# Designing a nanobody against a MoaD/ThiS family protein

The target is a MoaD/ThiS family protein from Caldilineaceae, possibly just one domain of it.

Target sequence: MQIPVRLSAALAQISGTPRLQVTVSDGATVADVIEALTALHPDLASRLQRAVPMVAGRHAAPGDRVNDGEEVAFLLPVAGGAR

The site of interest covers a strand and a neighbouring helix. The binder is a 124-residue nanobody, numbered sequentially along its chain, and every replacement is made in it.

Starting nanobody: QVQLQQSGGGLVQAGGSLRLSCAASGRTSSIYVIGWFRQAPGKEREFVGGIIWSKDIKTYADSVRGRFTISRDDAKATVYLQMNSLKPEDTAVYYCATNDVTNNPRVALGFDIWGQGTQVTVSS

The two are predicted to dock like this:
Amino acid sequence: MQIPVRLSAALAQISGTPRLQVTVSDGATVADVIEALTALHPDLASRLQRAVPMVAGRHAAPGDRVNDGEEVAFLLPVAGGAR
Amino acid sequence: QVQLQQSGGGLVQAGGSLRLSCAASGRTSSIYVIGWFRQAPGKEREFVGGIIWSKDIKTYADSVRGRFTISRDDAKATVYLQMNSLKPEDTAVYYCATNDVTNNPRVALGFDIWGQGTQVTVSS
């Protein structure tokens, strides 16, 4: 199944793109998406630990399952600073 | 320890297809992830896609979604990038890369083993 992933601006600067497509097997979880992102961009790991995962616009936990075509977003819970 | 040998690039007309290969040799049992990157003249290197070897999890940049597909051949320790519906903007040197899991990832902070690069040129 294919999962659209959206990254907040701070994460996107590290990954080089605000959007990714992750292909996973059935029964995959948010944690599997996080593993894919950190494996490809290890410098995201600490920030992804602090990020709030969202599935289809709702708060999710790493153990929550993902569904085909449902967007997974990662939002950073920091006060917005330009610097 | 691990070496990556690339092949398969070349010149193709827009709308065409190419398949790139990235063959790993040496201590290939330590491979966790293989990523594909590209760098066009005058631009920064950008992520194209990647695969977590053991779990067959694939990730693609949005710019190549639906056009590029990653696959692997375990027996040959080889990863392929199938590029379809190619556009002139896909013209770049393509690199595969890996991170040797026996290295300290915090010291390396990303991919530390790179293939030699393969030129892909898409003519209009």

All structures and binding effects described here are computed predictions, not measurements.

## The CDR loops

The starting design has no reliable bound pose. What do Ile34 to Trp in CDR1 and Gly50 to Ile in CDR2 do to it? They are predicted to weaken binding. Both add bulk, but neither design settles on the target, so contacts cannot say why.

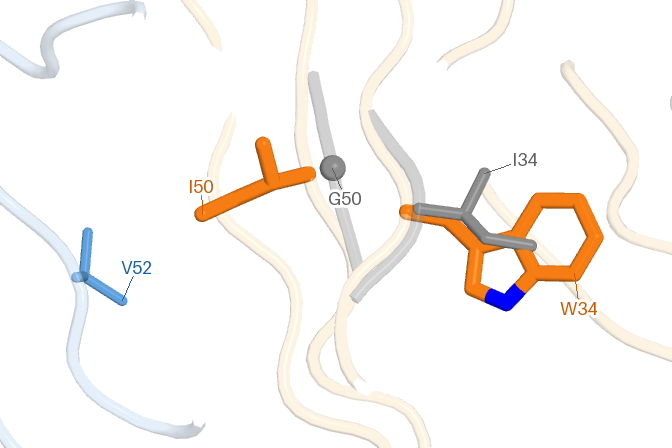
Gly50 to Ile and Ile34 to Trp near target Val52, with the old binder laid onto the new pose, old side chains gray, new ones orange and target residues blue. Here and below, any dashes link polar atoms that lie close in one sampled model; the discussion ignores those that don't recur across predictions.

How does a mutant with Tyr32 to Ile, Gly35 to Asn, Ile57 to Leu and, in CDR3, Phe111 to Lys compare with the start? It is a poorer predicted binder. It gives up two aromatic rings and gains a charge, and its placement remains uncertain.

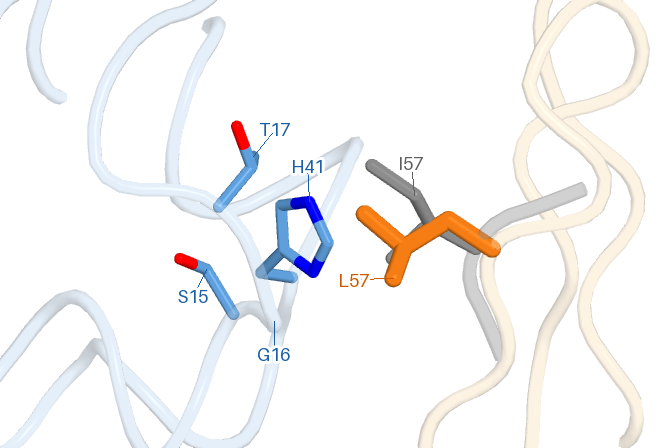
Ile57 to Leu near target Ser15, Gly16, Thr17 and His41, with the old binder laid onto the new pose.

What about Tyr32 to Ala, Ile34 to Thr and Ile52 to Ser? The modelled interaction gets weaker. All three remove hydrophobic surface, though no dependable pose ties this to the loss.

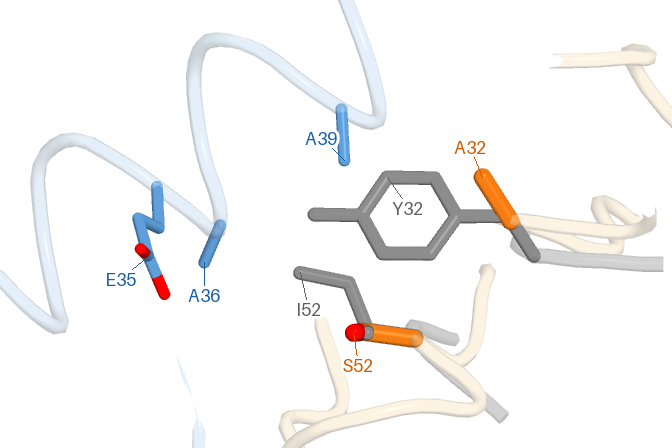
Ile52 to Ser and Tyr32 to Ala with target Glu35, Ala36 and Ala39.

What follows from Ile51 to Ser and Lys58 to Arg, both in CDR2? The pair is predicted to destabilize the complex. One adds polarity and the other keeps a positive charge, and again there are no trustworthy contacts to interpret.

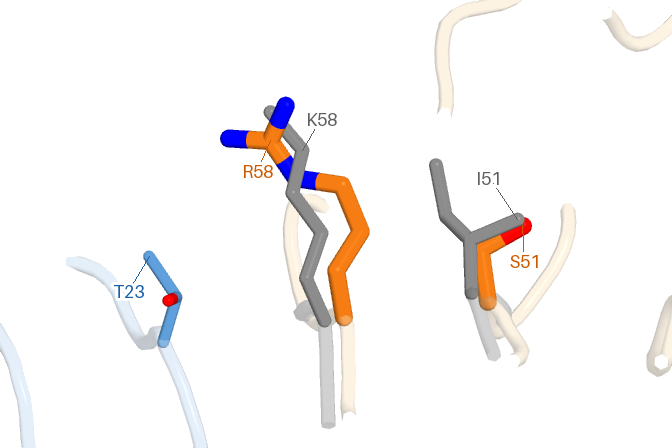
Lys58 to Arg and Ile51 to Ser with target Thr23.

How do Val33 to Phe, Ile57 to Ser and Gly110 to Asn, one in each loop, fare? The modelled interface deteriorates. The pose is still unresolved, and the start remains the best design so far.

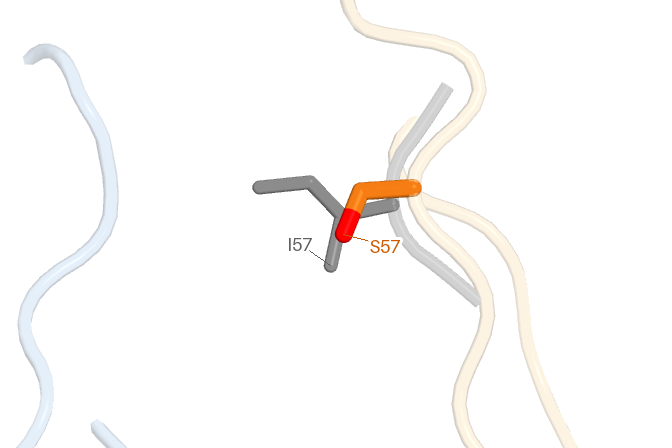
Ile57 to Ser, with the old binder laid onto the new pose and no target residue near enough to draw.

## The face between strand and helix

What happens with Thr59 to Val in CDR2 and Ala108 to Pro in CDR3? The modelled interaction gets much stronger, and this mutant becomes the best design so far. A defined pose appears, with Val59 against target Leu20 and Val22 on the strand and Leu40 on the helix. Valine has a methyl where threonine has a hydroxyl, which plausibly suits this greasy patch. Pro108 only grazes target Thr38, Pro42 and Ala45, but may stiffen its loop, so the credit cannot be divided.

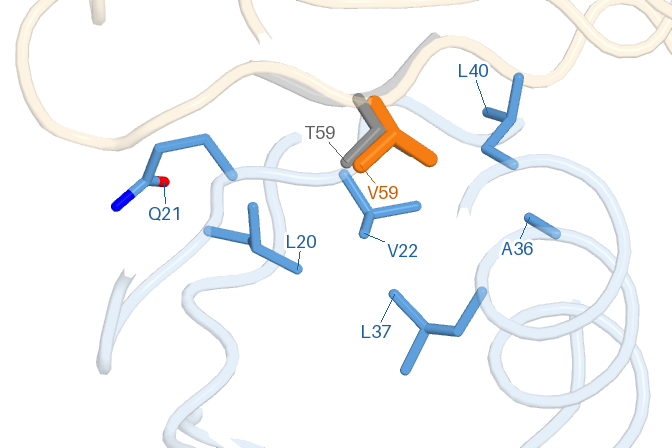
Thr59 to Val with target Leu20, Val22, Leu37 and Leu40.

## The helix and its surroundings

With Val59 and Pro108 carried forward, what do Val33 to Asn, Gly110 to Glu and Phe111 to Tyr do? They are predicted to weaken binding greatly, and the pose becomes uncertain. Val33 had rested on target Leu40, Phe111 on Leu40 and Pro42, and Gly110 lightly on Pro42. An amide and a charge may fit poorly against these nonpolar residues, but no replacement is tested alone.

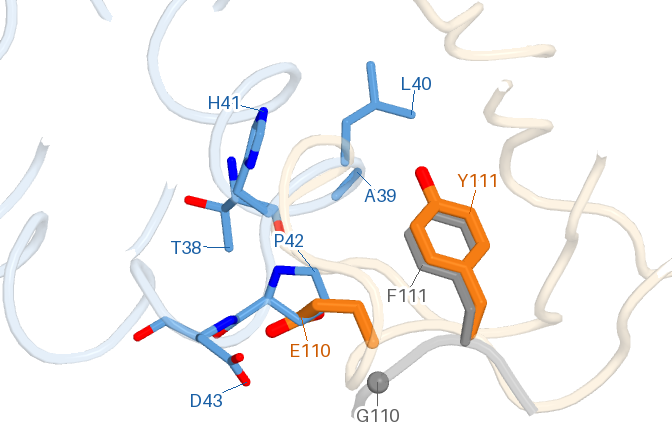
Gly110 to Glu and Phe111 to Tyr near target Leu40, Pro42 and Asp43, with the mutant laid onto the earlier pose.

What is the effect of Gly35 to Ser and Asn99 to Phe? The mutant is a poorer predicted binder. Gly35 only brushed target Leu40, whereas Ser35 hydrogen-bonds to its backbone, and Phe99 lies against target Pro42 where Asn99 just reached Ala39. These apparent gains do not explain the outcome.

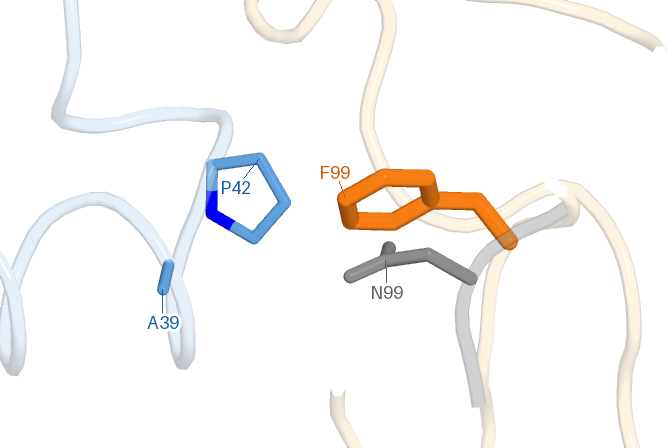
Asn99 to Phe with target Ala39 and Pro42.

How does the complex respond to Ile34 to Val, Val59 to Thr, Asn103 to Pro and Asn104 to Thr? The set is predicted to destabilize it severely, leaving no reliable pose. Ile34 had scarcely met target Leu40, and neither asparagine had a lasting contact. Returning a hydroxyl to the patch of target Leu20, Val22 and Leu40 is a likely cause, though the other replacements could alter the loops.

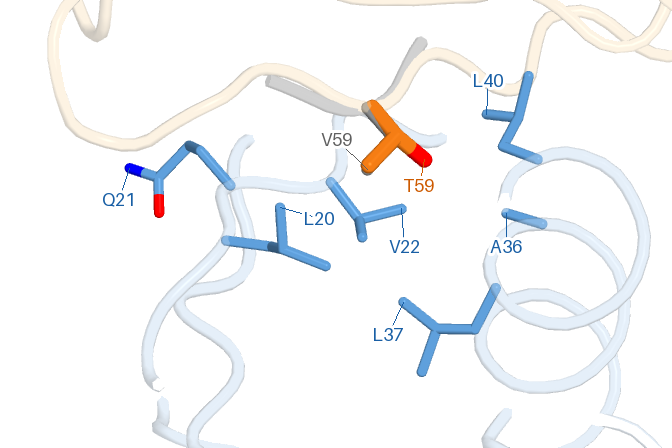
Val59 to Thr with target Leu20, Val22, Leu37 and Leu40.

And Ile57 to Asn with Gly110 to Ser and Phe111 to Leu? The modelled interface deteriorates sharply. Ile57 lay against target Val24 and Asp32, while Asn57 keeps only Val24. Leu111 merely skims target Ala39, Leu40 and Pro42, where the ring had packed on the last two, and Ser110 keeps glycine's faint touch on Pro42. Thinner packing at both ends of the helix may be responsible.

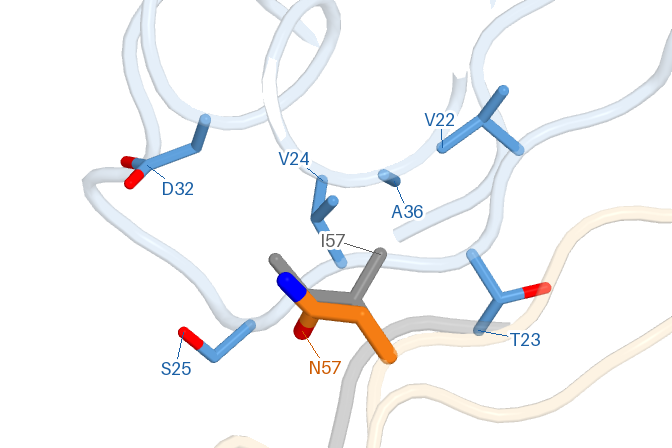
Ile57 to Asn with target Val24, Asp32 and Ala36.

What comes of Val33 to Ile, Leu109 to Phe and Phe111 to His? The modelled interaction gets weaker. Ile33 adds target Ala39 to its Leu40 contact, and Phe109 remains marginal, grazing Ala39 as well as Pro42. The smaller, more polar His111 loses the hold on target Leu40 and Pro42, which may outweigh those additions.

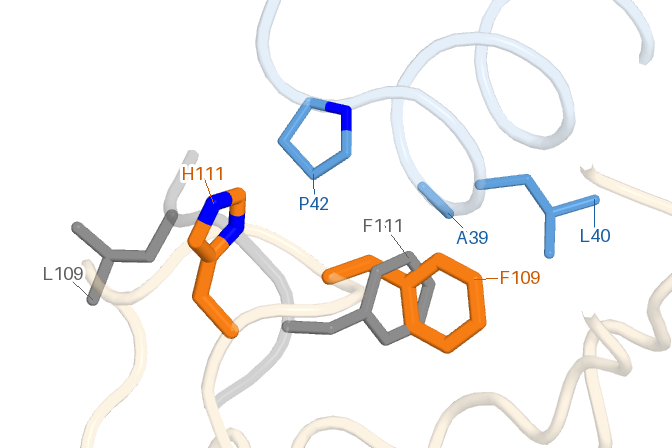
Phe111 to His and Leu109 to Phe with target Ala39, Leu40 and Pro42.

Where do Gly35 to Asp, Lys58 to Tyr and Asn99 to Tyr lead? They give a far poorer predicted binder with no settled pose. Gly35 and Asn99 had touched the helix lightly, and Lys58 made a backbone hydrogen bond with target Thr23, which tyrosine could in principle keep. A carboxylate beside target Leu40 is one plausible penalty.

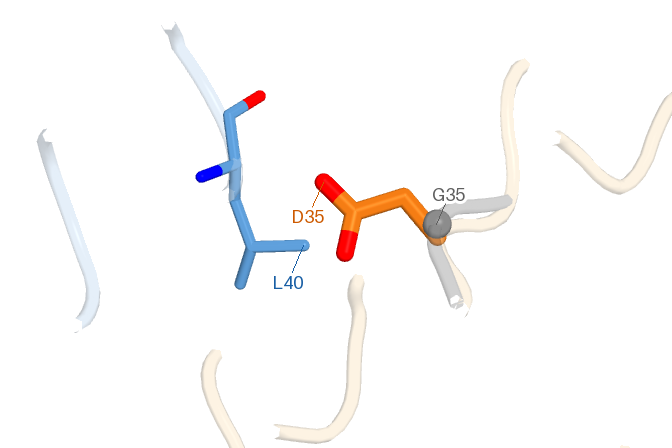
Gly35 to Asp near target Leu40, with the mutant laid onto the earlier pose.

What do the CDR1 neighbours Val33 to Trp and Ile34 to Val bring? Predicted binding weakens greatly, and the placement is no longer dependable. Tryptophan may be too large for the spot Val33 filled against target Leu40. However, Val34, replacing a slight Leu40 contact, has now appeared in two mutants that lose the pose and could also be responsible.

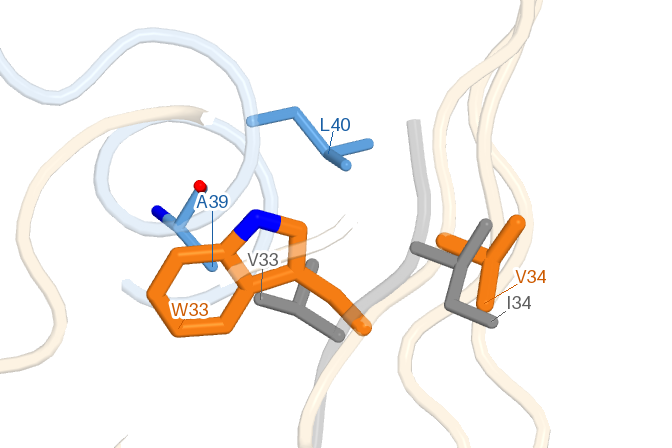
Val33 to Trp and Ile34 to Val with target Ala39 and Leu40.

## The strand edge and both ends of the helix

How do Ile52 to Val, Ile57 to Tyr and Leu109 to Val fare? The modelled interface improves, making this the best design so far. Tyr57 keeps isoleucine's contacts with target Val24 and Asp32, reaches Ala36 and hydrogen-bonds to Asp32. A ring with a polar tip seems suited to this mixed surface, although its contribution is not isolated.

There are losses too. Val52 keeps target Leu40 but leaves Ala36, and Val109 gives up a faint touch on Pro42. Binder Lys55 loses its salt bridge to target Asp32, and binder Phe111 no longer packs against Pro42.

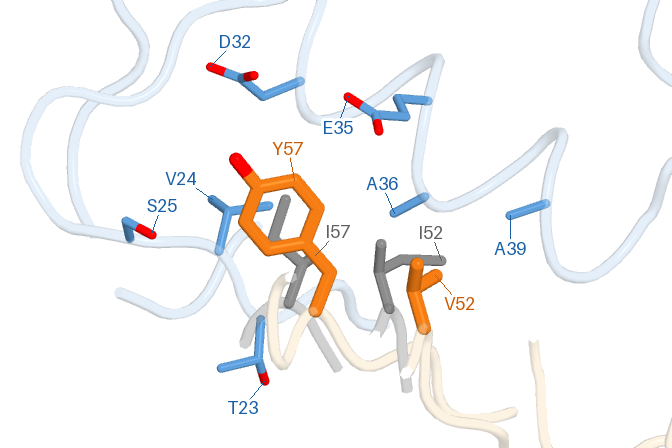
Ile57 to Tyr and Ile52 to Val with target Val24, Asp32, Ala36 and Ala39.

On this new background, what do Gly50 to Leu, Lys55 to Leu, Lys58 to Arg and Val59 to Ile do? They are predicted to destabilize the complex heavily, and the pose becomes unreliable. Leu55 cannot make lysine's salt bridge to target Glu35. Extra bulk may also crowd the places where Gly50 brushed target Leu40 and Val59 met Leu20, Val22, Ala36 and Leu40. Arg58 could in principle retain the backbone bond to target Thr23.

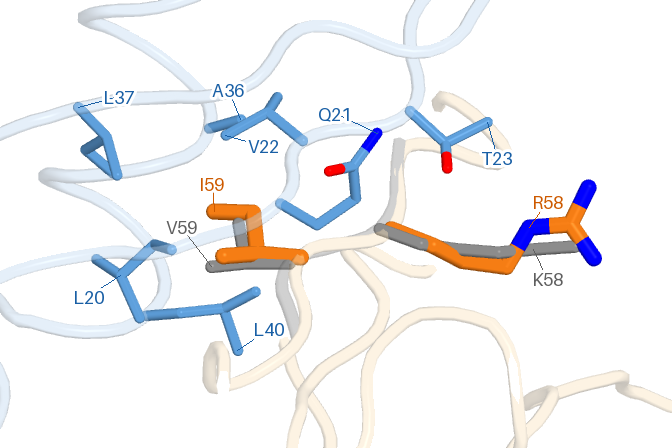
Val59 to Ile and Lys58 to Arg near target Leu20, Val22, Thr23 and Leu40, with the mutant laid onto the earlier pose.

What results from Tyr32 to Arg, Asn99 to Met, Pro105 to Gly and Phe111 to Tyr? They are predicted to strengthen binding, and all four are kept. Met99 packs against target Pro42, where Asn99 had no lasting contact. Tyr111 stays on target Leu40 and adds a hydrogen bond to its backbone, so tyrosine here probably does not explain the earlier loss alongside Asn33 and Glu110.

Arg32 drops tyrosine's contact with target Ala39, and position 105 makes no stable contact before or after. Elsewhere, binder Val52 gains target Ala39, Val59 gains Leu37, and Phe47 leaves Leu40. The benefit belongs to the set.

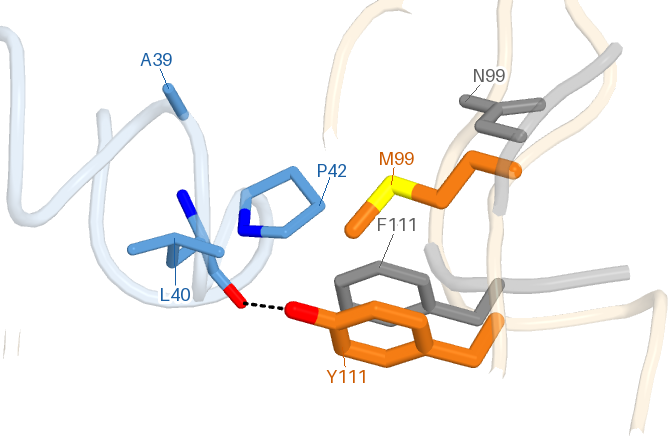
Phe111 to Tyr and Asn99 to Met with target Ala39, Leu40 and Pro42.

## The whole interface

This last mutant is the best overall, a far better predicted binder than the start, with a confidently modelled interface.

Final nanobody: QVQLQQSGGGLVQAGGSLRLSCAASGRTSSIRVIGWFRQAPGKEREFVGGIVWSKDYKVYADSVRGRFTISRDDAKATVYLQMNSLKPEDTAVYYCATMDVTNNGRVPVGYDIWGQGTQVTVSS

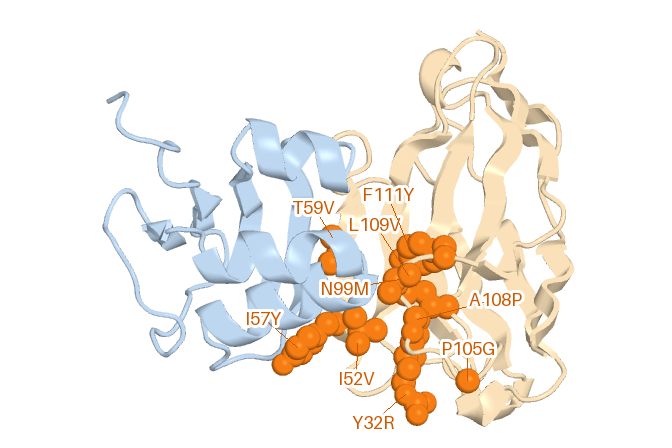
The final complex, with the target pale blue, the binder pale orange and side chains that differ from the start as orange spheres.

The predictions favor a hydrophobic centre, with compact valines at binder positions 33 and 52 against target Ala39 and Leu40, and at 59 between strand and helix. Framework Phe47 adds packing on target Leu20 and His41. At one end of the helix, they favor Tyr57 bonding to target Asp32 and a positive Lys55 paired with Glu35. At the other, they favor a large aromatic ring at 111 on target Leu40, with flexible, nonpolar Met99 on Pro42.

Along the strand, the backbones of binder Lys58, Tyr60 and Asp62 hydrogen-bond to those of target Thr23, Gln21 and Arg19, while binder Arg65 rests on Gln21.

Since the replacements come in groups, the cautions are tentative. The predictions disfavor polar or charged groups at binder positions 33, 35 and 59, much added bulk at 33 or 50, shortening Ile34, small polar residues at 57, and giving up Lys55 or the large ring at 111.